# Refining a nanobody against 8-oxo-dGTP diphosphatase

The starting design is a nanobody that sits across a helix and a neighboring strand of 8-oxo-dGTP diphosphatase from Gammaproteobacteria. Every structure here is a model, and every effect on binding is predicted from such models rather than measured.

Target: MDLIRSVAWLHVENNKILCVRTKGKDKFYIPGGKIDQGENSTAALLREINEELGVTLDENSILPATTITAIAHDDSAGRDVEMQCFFAQYSGSISENSEIEEIKWVGSEFQEICAPAAQLAIEFLAQHHKIRI

Starting nanobody: QVQLVESGGGLVQAGGSLRLSCAASGSEGPIFYMGWYRQAPGKQREVVATSSKRSSTIYADSVKGRFTISRDNDKNTVDLQMNNLKPEDTADYYCRASALQDPHRVIPYWGQGTQVTVSS

Computed backbone of the complex, before any changes:
């Protein structure tokens, strides 16, 4: 099966998870993106988060959280995404950059507004008591 | 490994009803989502309905109002009540579950499928 390989930053503040929505899209995603050919997951994470949110993740704080396989939202080929998720500390001020239309701190409404991989990430966080939903 | 066993398929006249059942066993962690997909001959597999462990449900537009998904979290089962069946509902129906395996992986599992044939 063809997989879309990606990385994502699981960032919780005040019992809500940081999510983003790309210009022209209808669903929220966990901040992150595809791993480029020849790029390792840590490098992809640092690059994508800086591009999307304008912050610098502390590379030494990066900690694997989970790997999630889910149906890719809006994929015309019907592929799954394999999303490697990380915790990390950051510096800077979070803002919408690049292709990001909206940042949202998501709570209990996640099933209505988030793409499948993001929904599973939030279920993971709830299962491990990182967020109450 | 998670095992999914479907049942309830068969032959039914157009306008009739069937109830599909899927039971999951062997999961090391919670099953976040269970649901039904279908594949007609020569077509891509498509989602029919899914249910979260929190009773949130999603349906394909083509089955809304006719199909009802229900989930029993204690038994790890998901049922699909299919009413007012049409010939275009003819397909192999597959159960899918997304489950936490090992505390670090969320993995999808598929059943072997059960055939539904709707005759005119």
């Amino acid at each position: 099966m063809d997989l879309i390989r990606s990385v994502a930053w699981l960032h919780v503040e005040n019992n809500k998870i940081l999510c983003v929505r790309t210009k022209g899209k209808d669903k929220f995603y966990i901040p992150g993106g595809k791993i480029d050919q020849g790029e390792n997951s840590t490098a992809a994470l640092l690059r994508e988060i800086n591009e999307e949110l304008g912050v610098t993740l502390d590379e030494n704080s990066i900690l694997p959280a989970t790997t999630i396989t889910a149906i890719a939202h809006d994929d015309s080929a019907g592929r799954d995404v394999e999303m490697q998720c990380f915790f990390a500390q950051y510096s800077g001020s979070i803002s919408e950059n690049s292709e990001i239309e909206e940042i949202k701190w998501v709570g209990s409404e996640f099933q209505e507004i988030c793409a499948p991989a993001a929904q599973l990430a939030i279920e993971f966080l709830a299962q491990h008591h990182k967020i109450r939903i | 490994q998670v095992q999914l066993v479907e049942s309830g398929g068969g032959l039914v006249q157009a306008g009739g009803s069937l109830r599909l059942s899927c039971a999951a066993s062997g999961s090391e962690g919670p099953i976040f989502y269970m649901g039904w997909y279908r594949q007609a001959p020569g077509k891509q597999r498509e989602v029919v309905a899914t249910s979260s462990k929190r009773s949130s449900t999603i349906y394909a537009d083509s089955v809304k109002g006719r199909f009802t998904i229900s989930r029993d979290n204690d038994k790890n089962t998901v049922d699909l009540q299919m009413n007012n069946l049409k010939p275009e509902d003819t397909a192999d129906y597959y159960c899918r579950a997304s489950a936490l395996q090992d505390p670090h992986r969320v993995i999808p599992y598929w059943g072997q499928g059960t055939q539904v044939t709707v005759s005119s």

Numbering is sequential along each chain, with no antibody scheme applied. In CDR1, F32 and Y33 lie against the target helix that spans Q119 to Q127. In CDR2, S52 and S56 hydrogen-bond to target Q111, while R54 forms a salt bridge with target E123. CDR3 runs beside the strand, with H104 and V106 making backbone hydrogen bonds along target T66 to T69. Framework residues Y37 and R96 touch target I71.

All substitutions are in the nanobody. Each mutant is built on, and compared with, the parent sequence, meaning the best design so far.

## 1. S52T + R105Y

For S52T + R105Y, the predicted binding verdict is strongly unfavorable. In CDR2, T52 keeps the hydrogen bond to target Q111. In CDR3, Y105 rests on target T67, which arginine only grazes, but nanobody R96 loses target I71. These modest shifts do not explain so large a decline.

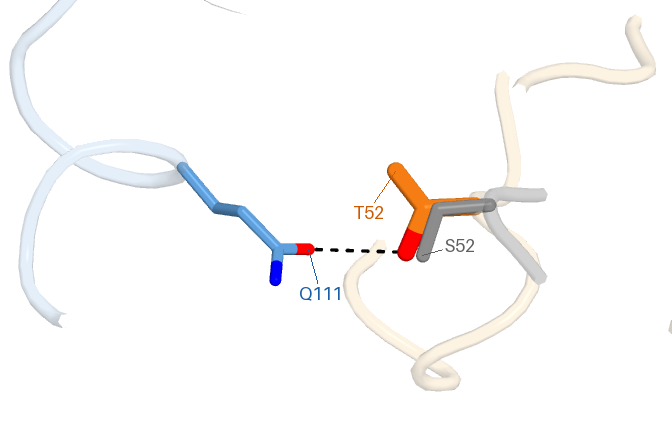
S52T beside target Q111, with the old side chain in gray, the new one in orange and target residues in blue. Throughout, dashed lines are the polar contacts of just the one model drawn; only those that persist from model to model count as bonds in the text.

## 2. S56G + P103S + R105P

In the S56G + P103S + R105P mutant, modelled recognition of the target is far poorer, and no reliable binding arrangement emerges. Glycine removes the hydroxyl that bonds to target Q111. P103 and R105 hardly touch the target, but they flank the strand-pairing H104, so relocating a proline here may distort CDR3.

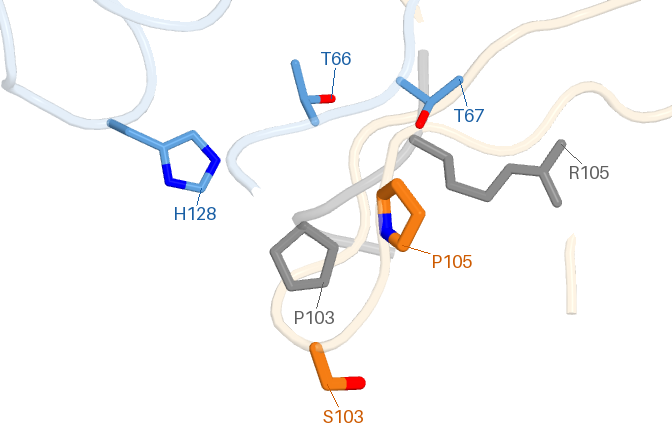
R105P and P103S with target T66, T67 and H128.

## 3. F32L + Y33F

For F32L + Y33F, predicted affinity falls sharply relative to the parent sequence. The smaller L32 no longer reaches target L120. F33, lacking tyrosine's hydroxyl, loses the hydrogen bond to target Q119 and also leaves target E123. That glutamate gains a hydrogen bond from nanobody S52 but loses its salt bridge with R54, so the damage may extend beyond CDR1.

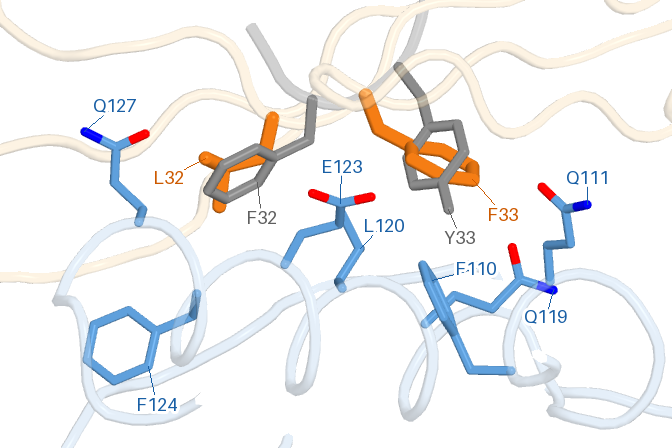
F32L and Y33F among target residues including Q119, L120, E123 and F124.

## 4. S52T + V106L

With S52T + V106L, the computed interaction is severely undermined, and the nanobody cannot be placed with confidence. In the parent sequence, V106 pairs its backbone with target T67 and T69 while its side chain meets target I68 and L120. Leucine is longer and less inclined to form strands, so it may fit poorly, although S52T beside target Q111 could also contribute.

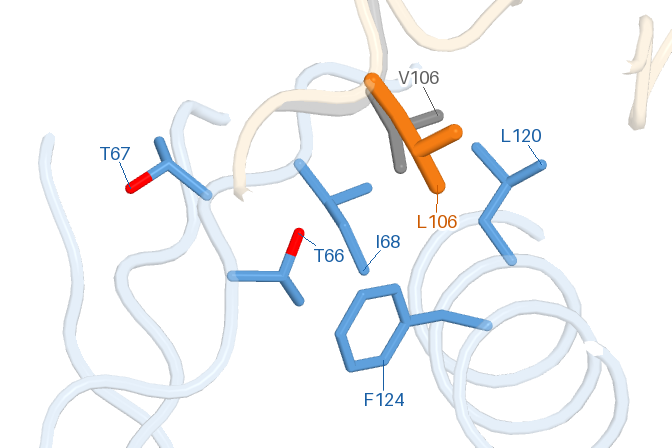
V106L with target T66, T67, I68, L120 and F124.

## 5. F32L + Y33P

The binding prediction for F32L + Y33P is strongly unfavorable, with no dependable model of the complex. Both aromatic rings facing the target helix disappear, along with the hydroxyl that bonds to target Q119. Proline also constrains the backbone and lacks an amide hydrogen, which may disturb the end of CDR1.

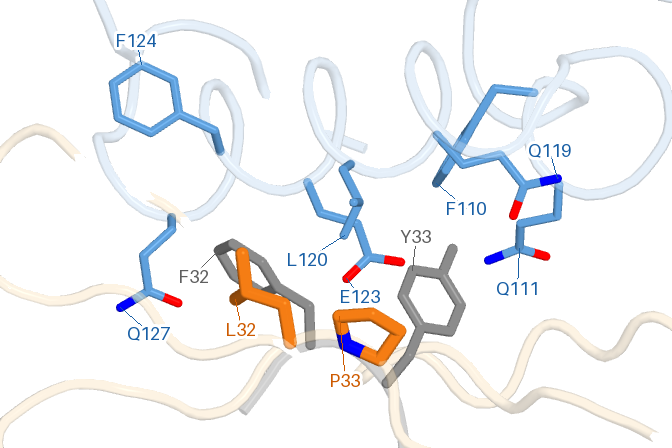
F32L and Y33P near target Q119, L120, E123 and Q127.

## 6. S56F + V106F

In the S56F + V106F mutant, recognition is predicted to be much poorer, and the binding geometry is uncertain. Large rings replace small side chains at both the CDR2 contact with target Q111 and the CDR3 contact with target I68 and L120. Crowding at position 106 would agree with mutant 4, though neither mutant isolates it.

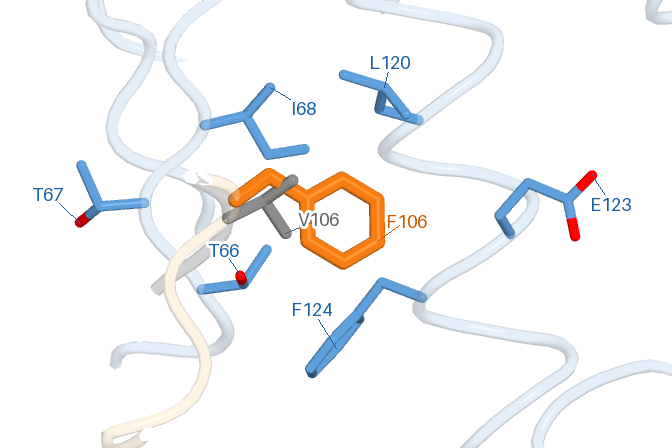
V106F amid target T67, I68, L120 and F124.

## 7. R54M + P108T

For R54M + P108T, expected affinity drops far below that of the parent sequence, and no convincing complex forms. Uncharged methionine cannot reproduce the salt bridge to target E123. Threonine replaces a rigid CDR3 proline that rests on target T69. Either loss could matter.

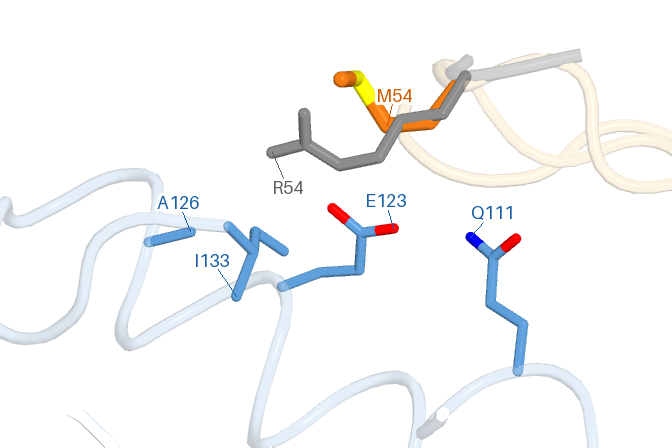
R54M laid onto the parent sequence's pose, with target Q111, E123, A126 and I133.

## 8. F32L + H104V

F32L + H104V greatly weakens the modelled interaction. V104 preserves the backbone bonds to target T66 and T67 and adds packing against target A65 and F124. L32, however, touches only target E123, giving up L120, F124 and Q127. The lost coverage of the helix may outweigh what CDR3 gains.

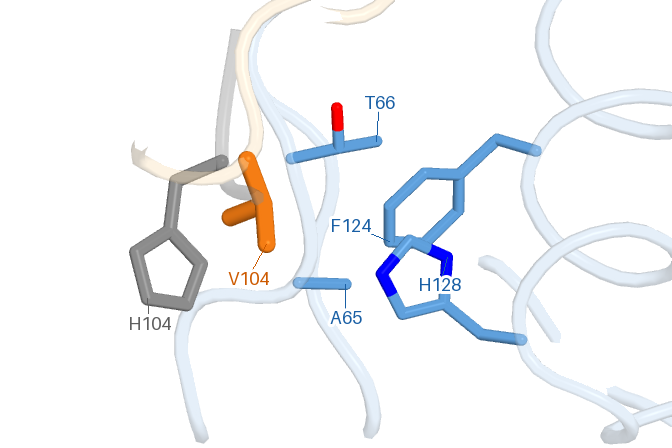
H104V with target A65, T66, F124 and H128.

## 9. R54K + S56N + R105Y

For R54K + S56N + R105Y, the computed verdict on binding is strongly unfavorable, and the new contacts cannot be assigned reliably. Lysine keeps the positive charge but may not match arginine's reach toward target E123 and I133. N56 alters a partner of target Q111, and Y105 adds a ring beside the target strand, so the cause remains open.

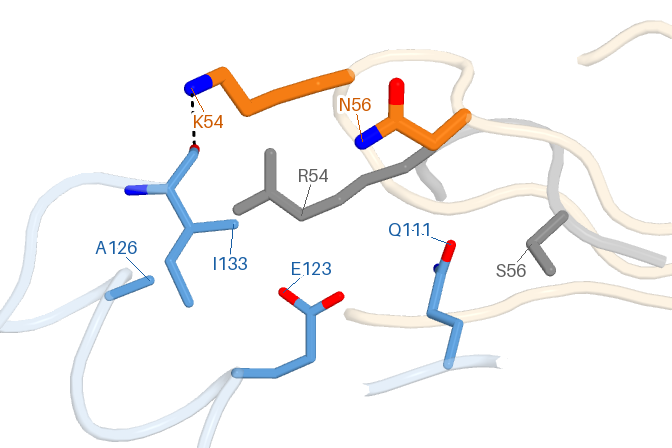
R54K and S56N with target Q111, E123, A126 and I133.

## 10. F32L + Y33K

In the F32L + Y33K mutant, predicted recognition is essentially intact. K33 retains the hydrogen bond to target Q119 and the contact with target L120, while L32 loses target L120 and F124. Nanobody S56 gives up its bond to target Q111, but S52 gains one to target E123, and R105 forms a salt bridge with target E82. Gains and losses appear to balance, and the starting design remains the parent sequence.

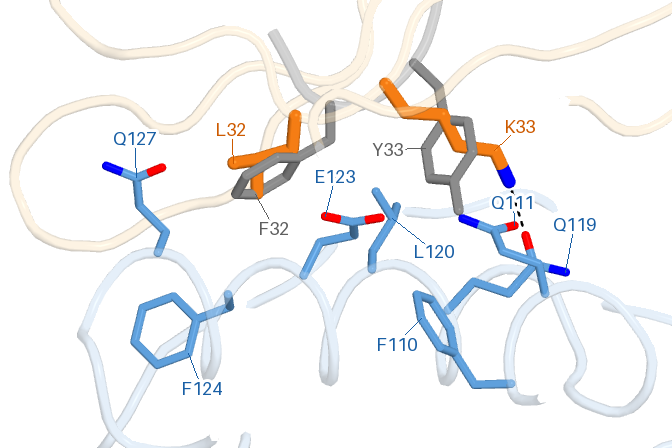
F32L and Y33K beside target Q119, L120, E123 and Q127.

## 11. S56F + I58T

For S56F + I58T, predicted affinity rises relative to the parent sequence. F56 trades serine's hydrogen bond for packing against target Q111 and E112, and nanobody R54 adds packing against target E123. Position 58, also in CDR2, makes no lasting target contact before or after.

A ring lying over the carbon portions of polar side chains is a plausible source of the gain, though T58 could help indirectly. The result also points toward V106F as the liability in mutant 6. Both substitutions are carried forward.

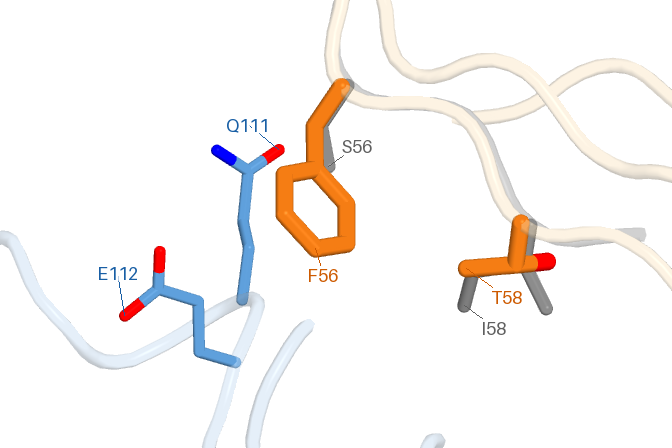
S56F and I58T with target Q111 and E112.

## 12. F56K + H104L

With F56K + H104L, the predicted interaction is undermined. K56 still touches target Q111 and forms a salt bridge with target E112. L104 keeps the backbone pairing and meets target F124, but loses histidine's hydrogen bond to the backbone of target A65. Salt bridges compete with water, so this one may not repay the loss of the ring, though L104 may share responsibility.

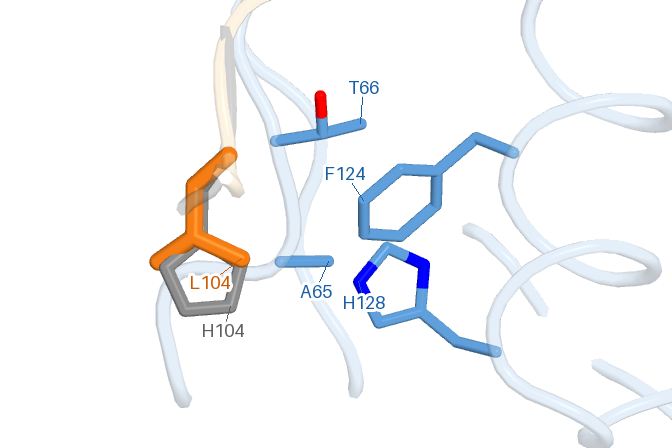
H104L beside target A65, T66, F124 and H128.

## 13. S98R + R105G

The modelled binding verdict on S98R + R105G is strongly unfavorable, with no trustworthy placement of the nanobody. The small S98 of CDR3 sits against target L120, where a long, charged arginine probably fits badly. Glycine at 105 may also loosen the segment that pairs with the target strand.

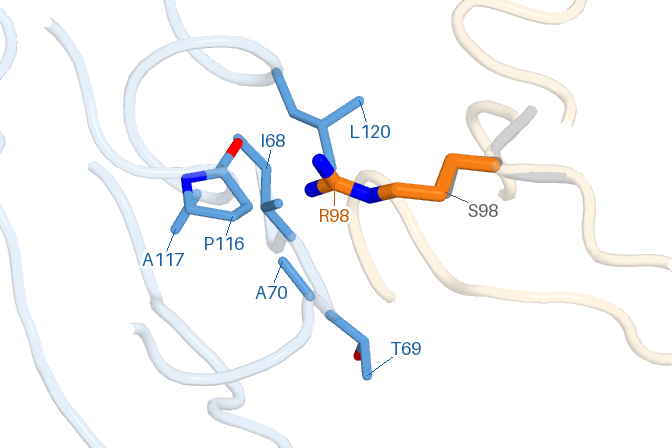
S98R laid onto the parent sequence's pose, near target I68, P116, A117 and L120.

## 14. R54N + R96F

In the R54N + R96F mutant, computed recognition is poorer. Neither new residue holds a steady contact, so position 54 loses target E123 and I133, and position 96 loses target I71. Nanobody F32 also leaves target F124, and Y37 leaves target I71. Framework R45 picks up target I71, the G78 backbone and a salt bridge with D80, apparently too little to compensate.

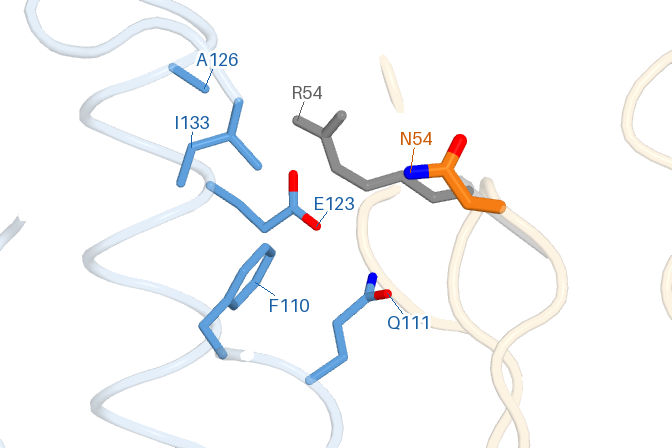
R54N with target F110, Q111, E123, A126 and I133.

## 15. R54E + R96K

For R54E + R96K, predicted affinity falls steeply, and the complex has no well-defined geometry. E54 puts a negative charge where arginine pairs with target E123, probably turning attraction into repulsion. R96K, near target I71, is chemically milder, but its share cannot be separated.

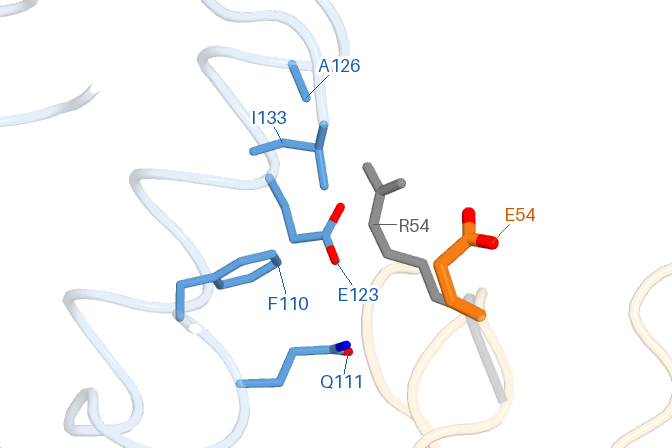
R54E laid onto the parent sequence's pose, near target Q111, E123, A126 and I133.

## 16. Y33R + S98G

Y33R + S98G is predicted to undermine the interaction severely, leaving no reliable contacts to inspect. In the parent sequence, Y33 hydrogen-bonds to target Q111 and Q119, and both Y33 and S98 touch target L120. Lysine at 33 is tolerated in mutant 10, so positive charge alone is an unlikely explanation. Arginine's broad tip or glycine's flexibility may be responsible.

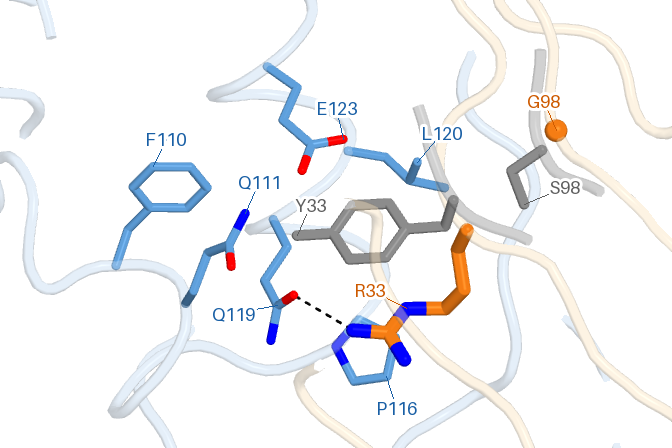
Y33R and S98G with target Q111, P116, Q119 and L120.

## 17. F32L + Y33M + H104N

For F32L + Y33M + H104N, the predicted binding verdict is favorable. L32 lets go of target L120 but retains E123, F124 and Q127. M33 sheds tyrosine's hydrogen bonds and rests on target L120, a natural partner for a flexible, nonpolar chain. N104 loses the bond to target A65 while preserving the backbone pairing.

CDR2 adjusts too. S52 leaves target Q111 for E123, and R54, keeping its salt bridge, exchanges packing on target E123 and I133 for contact with A126 and a hydrogen bond to the I133 backbone. The benefit may come from this overall refitting, and no single substitution can be credited. All three are carried forward.

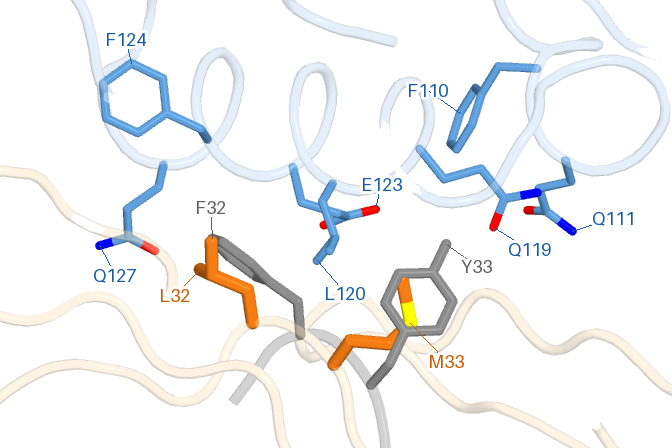
F32L and Y33M among target Q119, L120, E123, F124 and Q127.

## 18. K53I + D102S

In the K53I + D102S mutant, modelled recognition is about the same. In CDR2, K53 only brushes target Q127, and I53 is similarly marginal beside target E123 and Q127. Position 102 in CDR3 has no sustained contact either way. Both positions seem peripheral, and the parent sequence is retained.

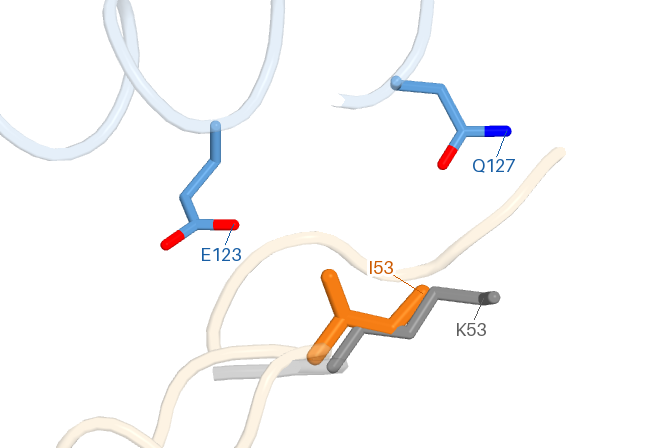
K53I with target E123 and Q127.

## The resulting design

The best design is mutant 17, which carries F32L + Y33M + S56F + I58T + H104N. It is predicted to bind far better than the starting nanobody, and its interface is modelled with confidence.

Final nanobody: QVQLVESGGGLVQAGGSLRLSCAASGSEGPILMMGWYRQAPGKQREVVATSSKRSFTTYADSVKGRFTISRDNDKNTVDLQMNNLKPEDTADYYCRASALQDPNRVIPYWGQGTQVTVSS

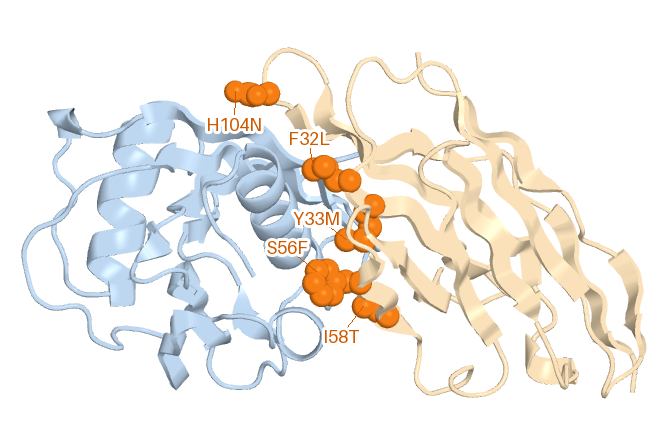
The whole final complex, with the target in pale blue, the nanobody in pale orange and the side chains that differ from the start as orange spheres.

## What this target wants from a binder

Along the target strand, the predictions favor backbone pairing through nanobody positions 104 and 106. These bonds survive several side chains at 104, with asparagine in the best design. Position 106 appears to need compact valine against target I68 and L120. Nearby, nanobody P108 covers target T69, while framework Y37, R96 and W110 gather around target I71.

Along the target helix, the predictions favor nonpolar packing, with nanobody L32 and L100 on target F124, and M33 joining the small S98 on target L120. Context matters, since F32L appears in much poorer, level and better mutants. In CDR2, they favor arginine at 54 for target E123 and phenylalanine at 56, introduced together with T58, against target Q111.

The predictions argue against enlarging V106, replacing R54 or S98, and putting proline at 33 or proline or glycine at 105. Both mutants with S52T also fare poorly. Because every mutant combines substitutions, each of these preferences is an inference from recurring patterns.